# Substitutions at an antibody interface with ribosomal protein uL22

The target is bacterial large ribosomal subunit protein uL22: MEVQAITRYARMSPKKMREVARTIQGRKAPEAVDLLGIIPRKSARLIAKTLKSAIANAENNANLSADSLVVKTAVIENGPVLKRFKAAAKGSAAPRRKKMSHIRIVLADGNN

The starting antibody Fv, numbered sequentially along each chain, is: VH: EVQLQQSGPELVKPGASVKMSCKASGYTFTYYMMHWVKQKPGQGLEWIGYIYALIDLIKYNEKFKGKATLTSDKSSSTAYMELSSLASEDSAVYYCARSENSIGLGYWGQGTLVTVSA VL: NIMMTQSPSSLAVSAGEKVTMSCKSSQSLFNEFRGKNFLAWYQQKPGQSPKLLIYWASNRYSGVPDRFTGSGSGTDFTLTISSVQAEDLAVYYCHQYVDDYTFGGGTKLEIK

Predicted starting complex, target first:
Amino acid sequence: MEVQAITRYARMSPKKMREVARTIQGRKAPEAVDLLGIIPRKSARLIAKTLKSAIANAENNANLSADSLVVKTAVIENGPVLKRFKAAAKGSAAPRRKKMSHIRIVLADGNN
Amino acid sequence: EVQLQQSGPELVKPGASVKMSCKASGYTFTYYMMHWVKQKPGQGLEWIGYIYALIDLIKYNEKFKGKATLTSDKSSSTAYMELSSLASEDSAVYYCARSENSIGLGYWGQGTLVTVSA
Amino acid sequence: NIMMTQSPSSLAVSAGEKVTMSCKSSQSLFNEFRGKNFLAWYQQKPGQSPKLLIYWASNRYSGVPDRFTGSGSGTDFTLTISSVQAEDLAVYYCHQYVDDYTFGGGTKLEIK
Repeated sequence: MEVQAITRYARMSPKKMREVARTIQGRKAPEAVDLLGIIPRKSARLIAKTLKSAIANAENNANLSADSLVVKTAVIENGPVLKRFKAAAKGSAAPRRKKMSHIRIVLADGNN
Repeated sequence: EVQLQQSGPELVKPGASVKMSCKASGYTFTYYMMHWVKQKPGQGLEWIGYIYALIDLIKYNEKFKGKATLTSDKSSSTAYMELSSLASEDSAVYYCARSENSIGLGYWGQGTLVTVSA
Repeated sequence: NIMMTQSPSSLAVSAGEKVTMSCKSSQSLFNEFRGKNFLAWYQQKPGQSPKLLIYWASNRYSGVPDRFTGSGSGTDFTLTISSVQAEDLAVYYCHQYVDDYTFGGGTKLEIK
């Protein structure tokens, strides 16, 4: 009844990812794909890849039509924070932080 | 049913500003982008920008940056557009229209006529 | 910016005749992510707001009579009205929603 896809270690902060993930919560899967296609943000493209994977899993592994699927869960989990140093003027190093995210999309058959 | 009710006509002088409204009903206001479109008398349609209230996303046509300001009030389900430094070329009907996501603008307001007269 | 060019700028036909009008874009309107051409057609009758007729280049919007047919792909698109009726007196606009949401200049249809 439920099918999921997970993308781990997406190179985008959880805050930025959650803003877009909220837009697809509870929507029919085709409508969510359409919406993510018009939001002009990199996070929308990243989430859409995971959503398309979940749709493919439902079609291939559960023989469900994409048109019957609803986004039950669109959750962003905190991934690791990468510590980086970049050369600054006069040879000093400045610390940098790169936040990463895990994307989880759960689809359910919403035939009503 | 989905309805977009726009504020009434405006007669304004050059150099002034005007703020018009688009009150939405019959749907969850924050779920859809609200677009604004300009139409000069007897002329075609020109996209101004949109606001997506759910995530506070605003996008402008570059031609209208500095001219138009888009805002919204989620509690009253109302989108607003303010036009500044009005000139004769700003005389037009201004429409609000709800995006149907990737299938275009499915619902339109009745339009707000702005007339800029010395 | 994606430029949209419509032709002809106006035409007049008798009721019952077939009408064809063209819309060309300066860039492809095919969205590879969604697999659709992001082109719409609108009808604007005198004194009225525009109404959506066609989306994804060829799909009729709800309530649109089947005499309206959209076709084309990439950069070349056509709206056809198979048997024009008196109520079809309007200006027809094409519209791309890939980026910056550009409208064509319109084709005015008159009924003799």

All structures and substitution effects here are inferred from computed models, not measured.

## The helical face around target Asp34 and Leu35

With heavy Y52L and light R34S in place, the target is predicted to be engaged less well than by the starting design. Heavy Tyr52 originally rests against target Thr23 and Leu35, while light Arg34 forms a salt bridge with target Asp34. Serine cannot supply that charge, but the mutant has no reliable binding geometry, so the cause is uncertain. The starting sequence remains the working design.

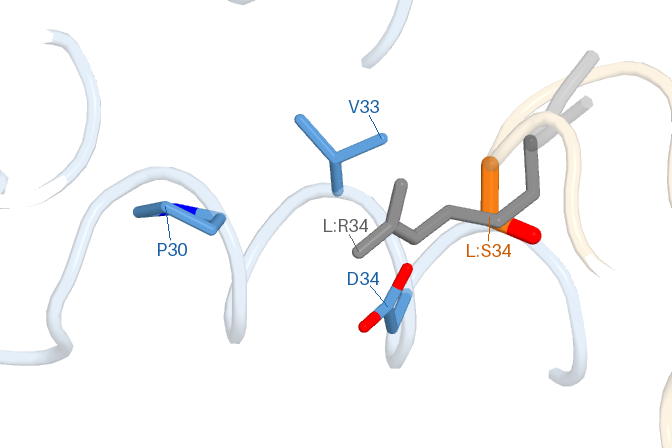
Light R34S beside target Pro30, Val33 and Asp34, with the old side chain gray, the new one orange and target residues blue. Each close-up shows one of several predicted models, with close polar atoms joined by dashes; some don't hold up in repeat predictions, and the text doesn't count them.

Heavy I55S with heavy N101M is evaluated next, and the predicted effect on binding is unfavorable. Beforehand, heavy Ile55 touches target Thr23 and heavy Asn101 touches target Leu35. Serine offers less nonpolar surface than isoleucine, though the mutant cannot be placed confidently enough to confirm a packing loss. Neither substitution is kept.

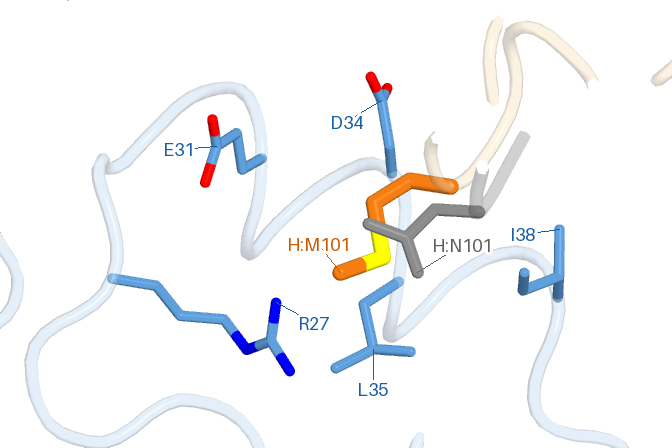
Heavy N101M near target Glu31, Asp34 and Leu35.

Engineered into the working design, heavy S102A and I103R greatly tighten predicted binding. Heavy Ala102 gives up serine's hydrogen bond to target Asp34 but still lies against it. Heavy Ile103 has no steady contact, whereas arginine there forms a salt bridge with that aspartate, plausibly more than repaying the lost bond. Light Phe33 also picks up target Val33. Both substitutions are carried forward.

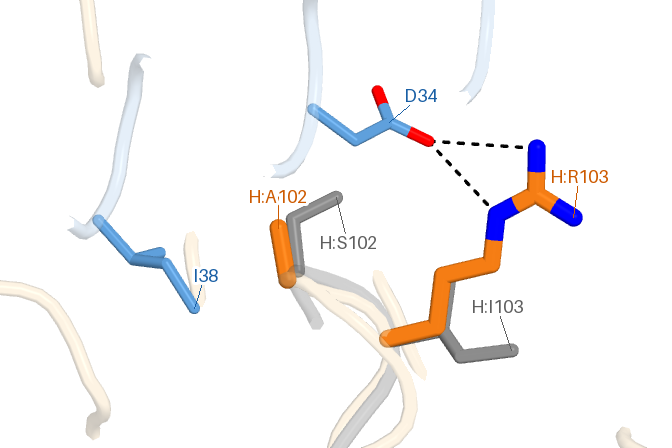
Heavy S102A and I103R with target Asp34 and Ile38.

With heavy Y31W and N101L in place, modelled engagement improves. Heavy Trp31 keeps tyrosine's packing and backbone hydrogen bond with target Arg27. Heavy Asn101 by now only grazes the target, while leucine settles against target Glu31 and Leu35. A better nonpolar fit may explain the gain, although the two substitutions are not separated. Both join the working design.

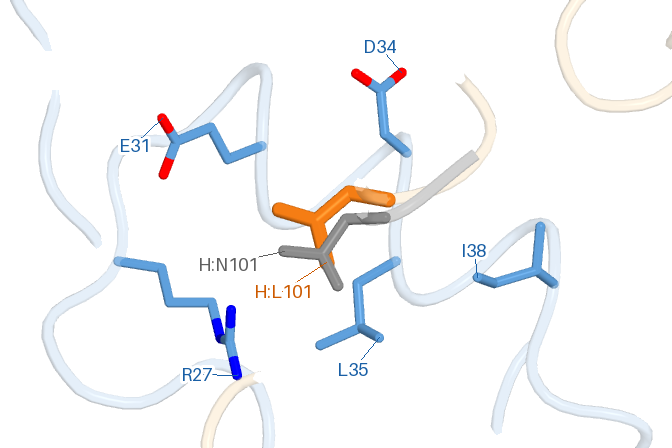
Heavy N101L among target Arg27, Glu31, Asp34 and Leu35.

For heavy Y52W with light R34H, the computed call is unfavorable. Heavy Trp52 still covers target Thr23, Leu35 and Ile39 but loses tyrosine's hydrogen bond to target Arg27. Light His34 trades the salt bridge with target Asp34 for packing and hydrogen bonds to the backbone at target Val33 and Gly37. New contacts elsewhere, with target Ile38 and Lys49, do not rescue the mutant, perhaps because the charge pair matters more. It is discarded.

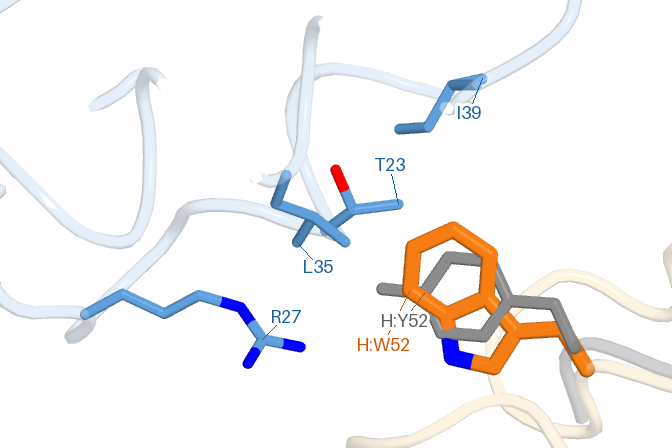
Heavy Y52W with target Thr23, Arg27, Leu35 and Ile39.

## The flanks near target Gly37 and Thr23

Introducing light F38V and Y101F loosens predicted binding, and neither is kept. Light Phe38 brushes target Gly37 and Ile38, and light Tyr101 brushes target Ile38, while neither replacement makes steady contact. Such faint contacts do little to explain the decline.

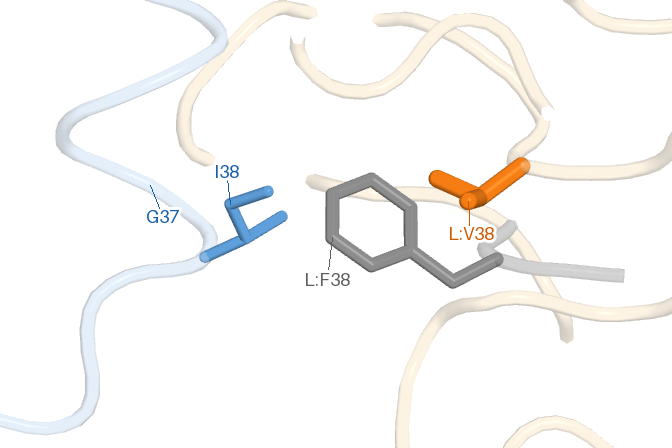
Light F38V near target Gly37 and Ile38.

With heavy W31P and I55N in place, predicted engagement is far poorer. In the working design, heavy Trp31 holds target Arg27, and heavy Ile55 meets target Glu19 and Thr23. Proline removes the aromatic surface and constrains the backbone, while asparagine makes a nonpolar contact polar. Either could hurt, but no dependable complex emerges to show which. Both are dropped.

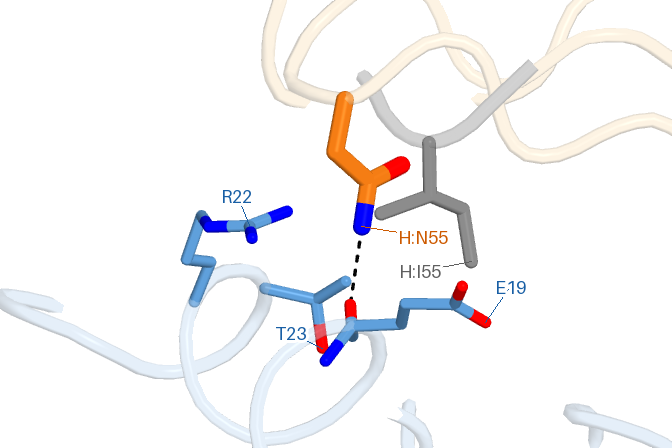
Heavy I55N beside target Glu19, Arg22 and Thr23.

Heavy Y52F with heavy L54E receives a favorable binding prediction. Heavy Phe52 keeps the ring contacts with target Thr23, Leu35 and Ile39, and the lost hydrogen bond to target Arg27 appears dispensable. Heavy Glu54 preserves leucine's contact with target Thr23 and backbone hydrogen bond to target Arg22, adding a salt bridge to that arginine which may help. Both substitutions are adopted.

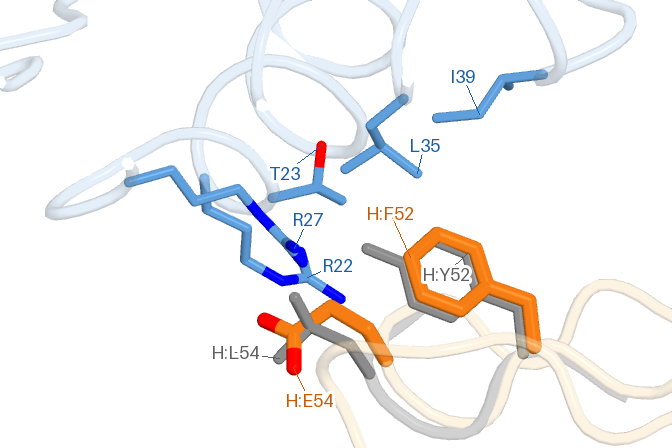
Heavy Y52F and L54E with target Arg22, Thr23, Arg27 and Leu35.

## The packing surfaces around target Leu35 and Ala48

Built into the working design, heavy L101R and light F33M sharply weaken predicted binding. Heavy Leu101 normally contacts target Glu31 and Leu35, and light Phe33 spans target Val33, Leu36, Gly37, Ala48 and Lys52. Arginine may be a poor partner for target Leu35 despite the acidic residues nearby, but the mutant's placement is too uncertain to tell. It is set aside.

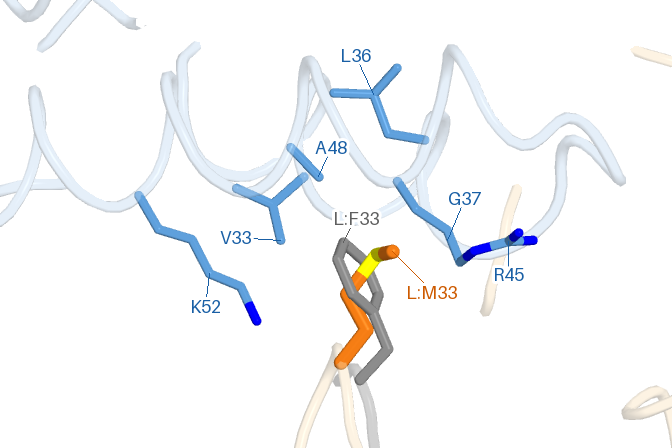
Light F33M among target Val33, Leu36, Ala48 and Lys52.

With heavy F52S and L101M, the target is expected to be engaged much less well. Heavy Ser52 loses all of the ring's steady contacts, and heavy Met101 touches target Glu31 and Asp34 instead of Glu31 and Leu35. Heavy Ile55 also shifts from target Glu19 to Ile39. Both substitutions thus withdraw packing from target Leu35, a likely cost, and neither is retained.

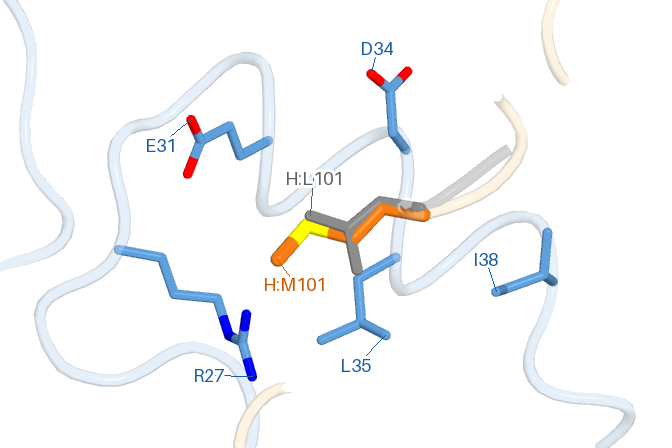
Heavy L101M near target Glu31, Asp34 and Leu35.

The computed verdict on heavy Y50N with heavy F52H is strongly unfavorable. Heavy Asn50 loses tyrosine's faint contacts with target Ile38 and Pro40. Heavy His52 merely skims target Thr23, suggesting that a smaller, polar ring suits this patch poorly. Heavy Glu54 also loses its backbone hydrogen bond to target Arg22 and its contact with Thr23. The working design stands.

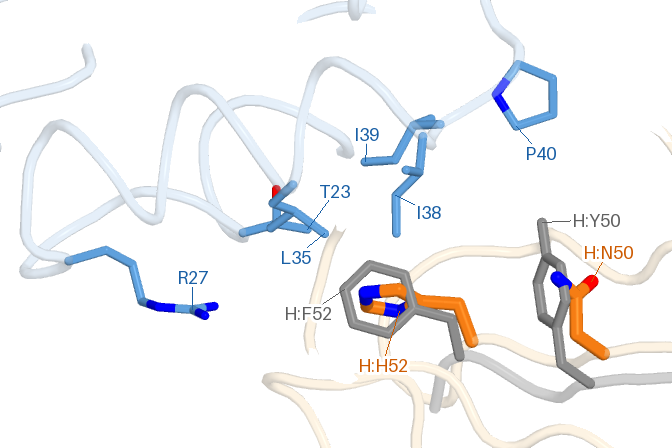
Heavy F52H and Y50N with target Thr23, Leu35, Ile38 and Pro40.

Heavy W31Y and L101G together markedly loosen modelled binding and are rejected. Heavy Tyr31 makes the same kinds of contact with target Arg27 as tryptophan. Heavy Gly101, lacking a side chain, abandons target Glu31 and Leu35 and scarcely reaches Ile38. The contacts point toward glycine as the problem, without isolating it.

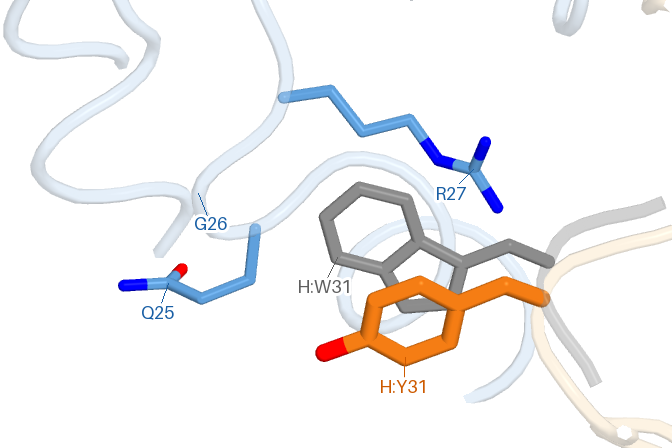
Heavy W31Y beside target Gln25, Gly26 and Arg27.

## Target Ile38 and the adjoining loop

With heavy M33F and light F33I in place, predicted engagement is better. Heavy Phe33 takes over methionine's contact with target Ile38. Light Ile33 keeps target Leu36, Gly37 and Ala48 and the backbone hydrogen bond to Lys52, exchanging packing against Val33 and Lys52 for Arg45. Light Asn31 gains a hydrogen bond to the backbone of target Gly37, and light Glu32 a backbone hydrogen bond to target Lys52, suggesting a better-seated loop. Meanwhile heavy Leu101 gains target Asp34, and heavy Phe52 loses target Ile39. Both substitutions are kept.

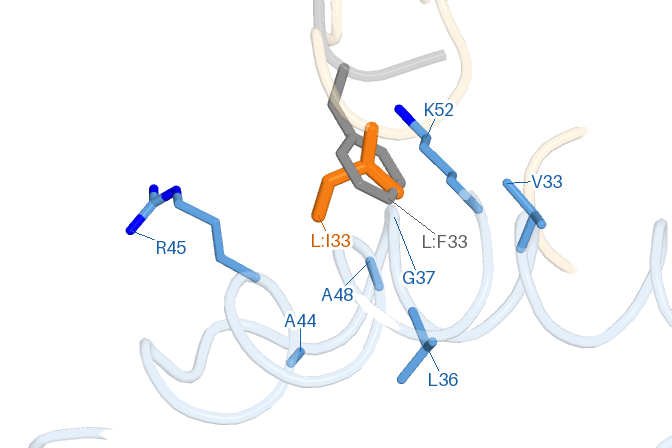
Light F33I among target Leu36, Gly37, Arg45, Ala48 and Lys52.

For heavy F33K with heavy F52N, the prediction is highly unfavorable. The outgoing rings cover target Ile38, Thr23 and Leu35, a largely nonpolar surface that charged or polar replacements probably match badly. No trustworthy arrangement is available to check this, and the mutant is dropped.

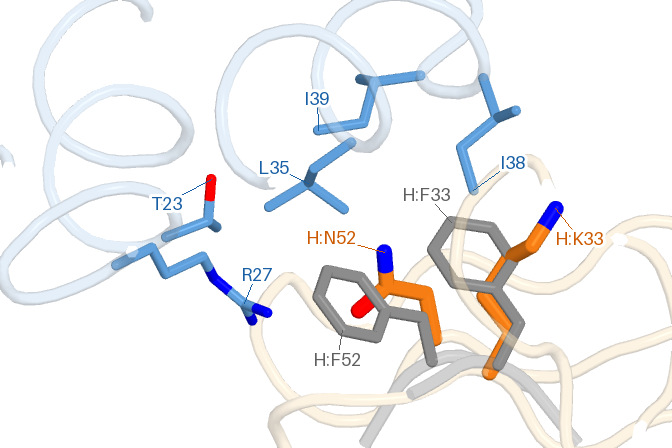
Heavy F33K and F52N with target Thr23, Leu35 and Ile38.

Added to the working design, heavy L57F and S99Y greatly reduce predicted affinity. Heavy Phe57 touches target Pro40 as leucine does, and heavy Tyr99 presses against target Ile38, which serine hardly reaches. However, heavy Leu101 loses target Glu31 and Asp34, and light Glu32 loses its bond to target Lys52. The added bulk may displace these contacts, and neither substitution is kept.

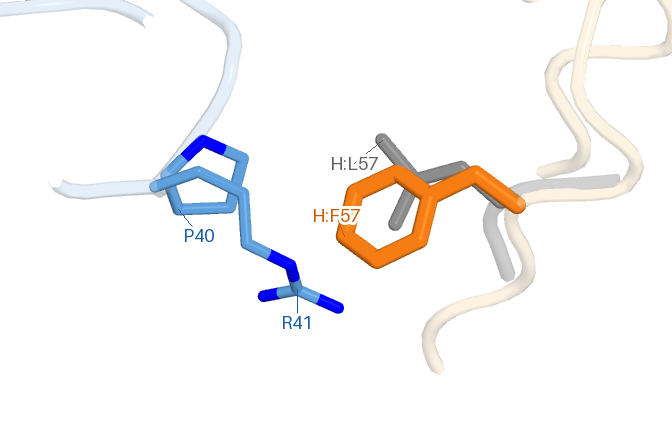
Heavy L57F beside target Pro40 and Arg41.

With heavy L57F paired instead with light F38L, modelled engagement is worse than the working design's. Heavy Phe57 now reaches target Arg41 as well as Pro40, heavy Phe33 gains target Leu35, and light Leu38 grazes target Ile38 but no longer Gly37. These contacts do not explain the loss, and the mutant is discarded.

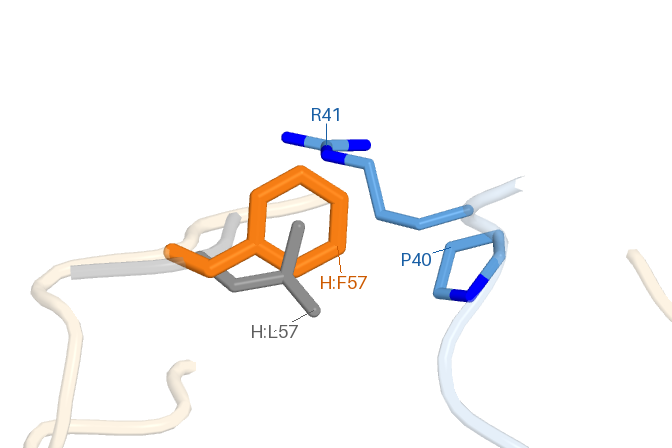
Heavy L57F with target Pro40 and Arg41.

## The whole interface

The best design carries heavy Y31W, M33F, Y52F, L54E, N101L, S102A and I103R, plus light F33I. Its interface is confidently modelled, and it is predicted to bind far better than the start.

Its sequence is: VH: EVQLQQSGPELVKPGASVKMSCKASGYTFTWYFMHWVKQKPGQGLEWIGYIFAEIDLIKYNEKFKGKATLTSDKSSSTAYMELSSLASEDSAVYYCARSELARGLGYWGQGTLVTVSA VL: NIMMTQSPSSLAVSAGEKVTMSCKSSQSLFNEIRGKNFLAWYQQKPGQSPKLLIYWASNRYSGVPDRFTGSGSGTDFTLTISSVQAEDLAVYYCHQYVDDYTFGGGTKLEIK

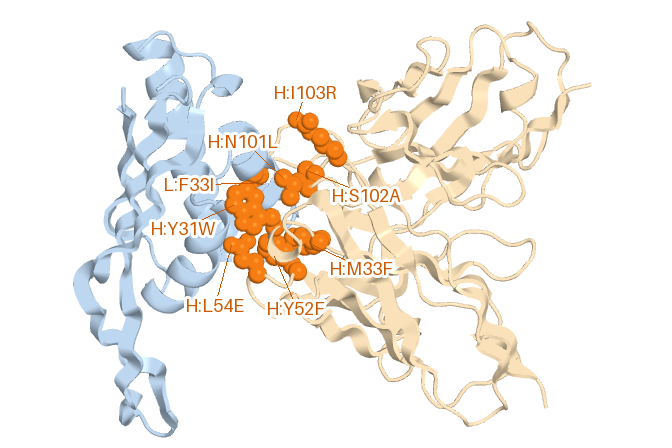
The final complex, with the target pale blue, the binder pale orange and side chains that differ from the start as orange spheres.

Because the substitutions come in pairs, preferences at single positions are inferences. The predictions favor arginines at heavy 103 and light 34, both pairing with target Asp34, alongside a small alanine at heavy 102. They favor nonpolar packing next to these charges: phenylalanine at heavy 52 against target Thr23 and Leu35, leucine at heavy 101 against Leu35, and phenylalanine at heavy 33 against Ile38.

Around that core, they favor an aromatic residue at heavy 31 against target Arg27, and isoleucine at light 33 against target Leu36 and Ala48. Glutamate suits heavy 54, although its salt bridge with target Arg22 is not among the final contacts. They disfavor small or polar residues at heavy 52, lysine at heavy 33, glycine, methionine or arginine at heavy 101, extra bulk at heavy 57 and 99, and smaller replacements for light Phe38.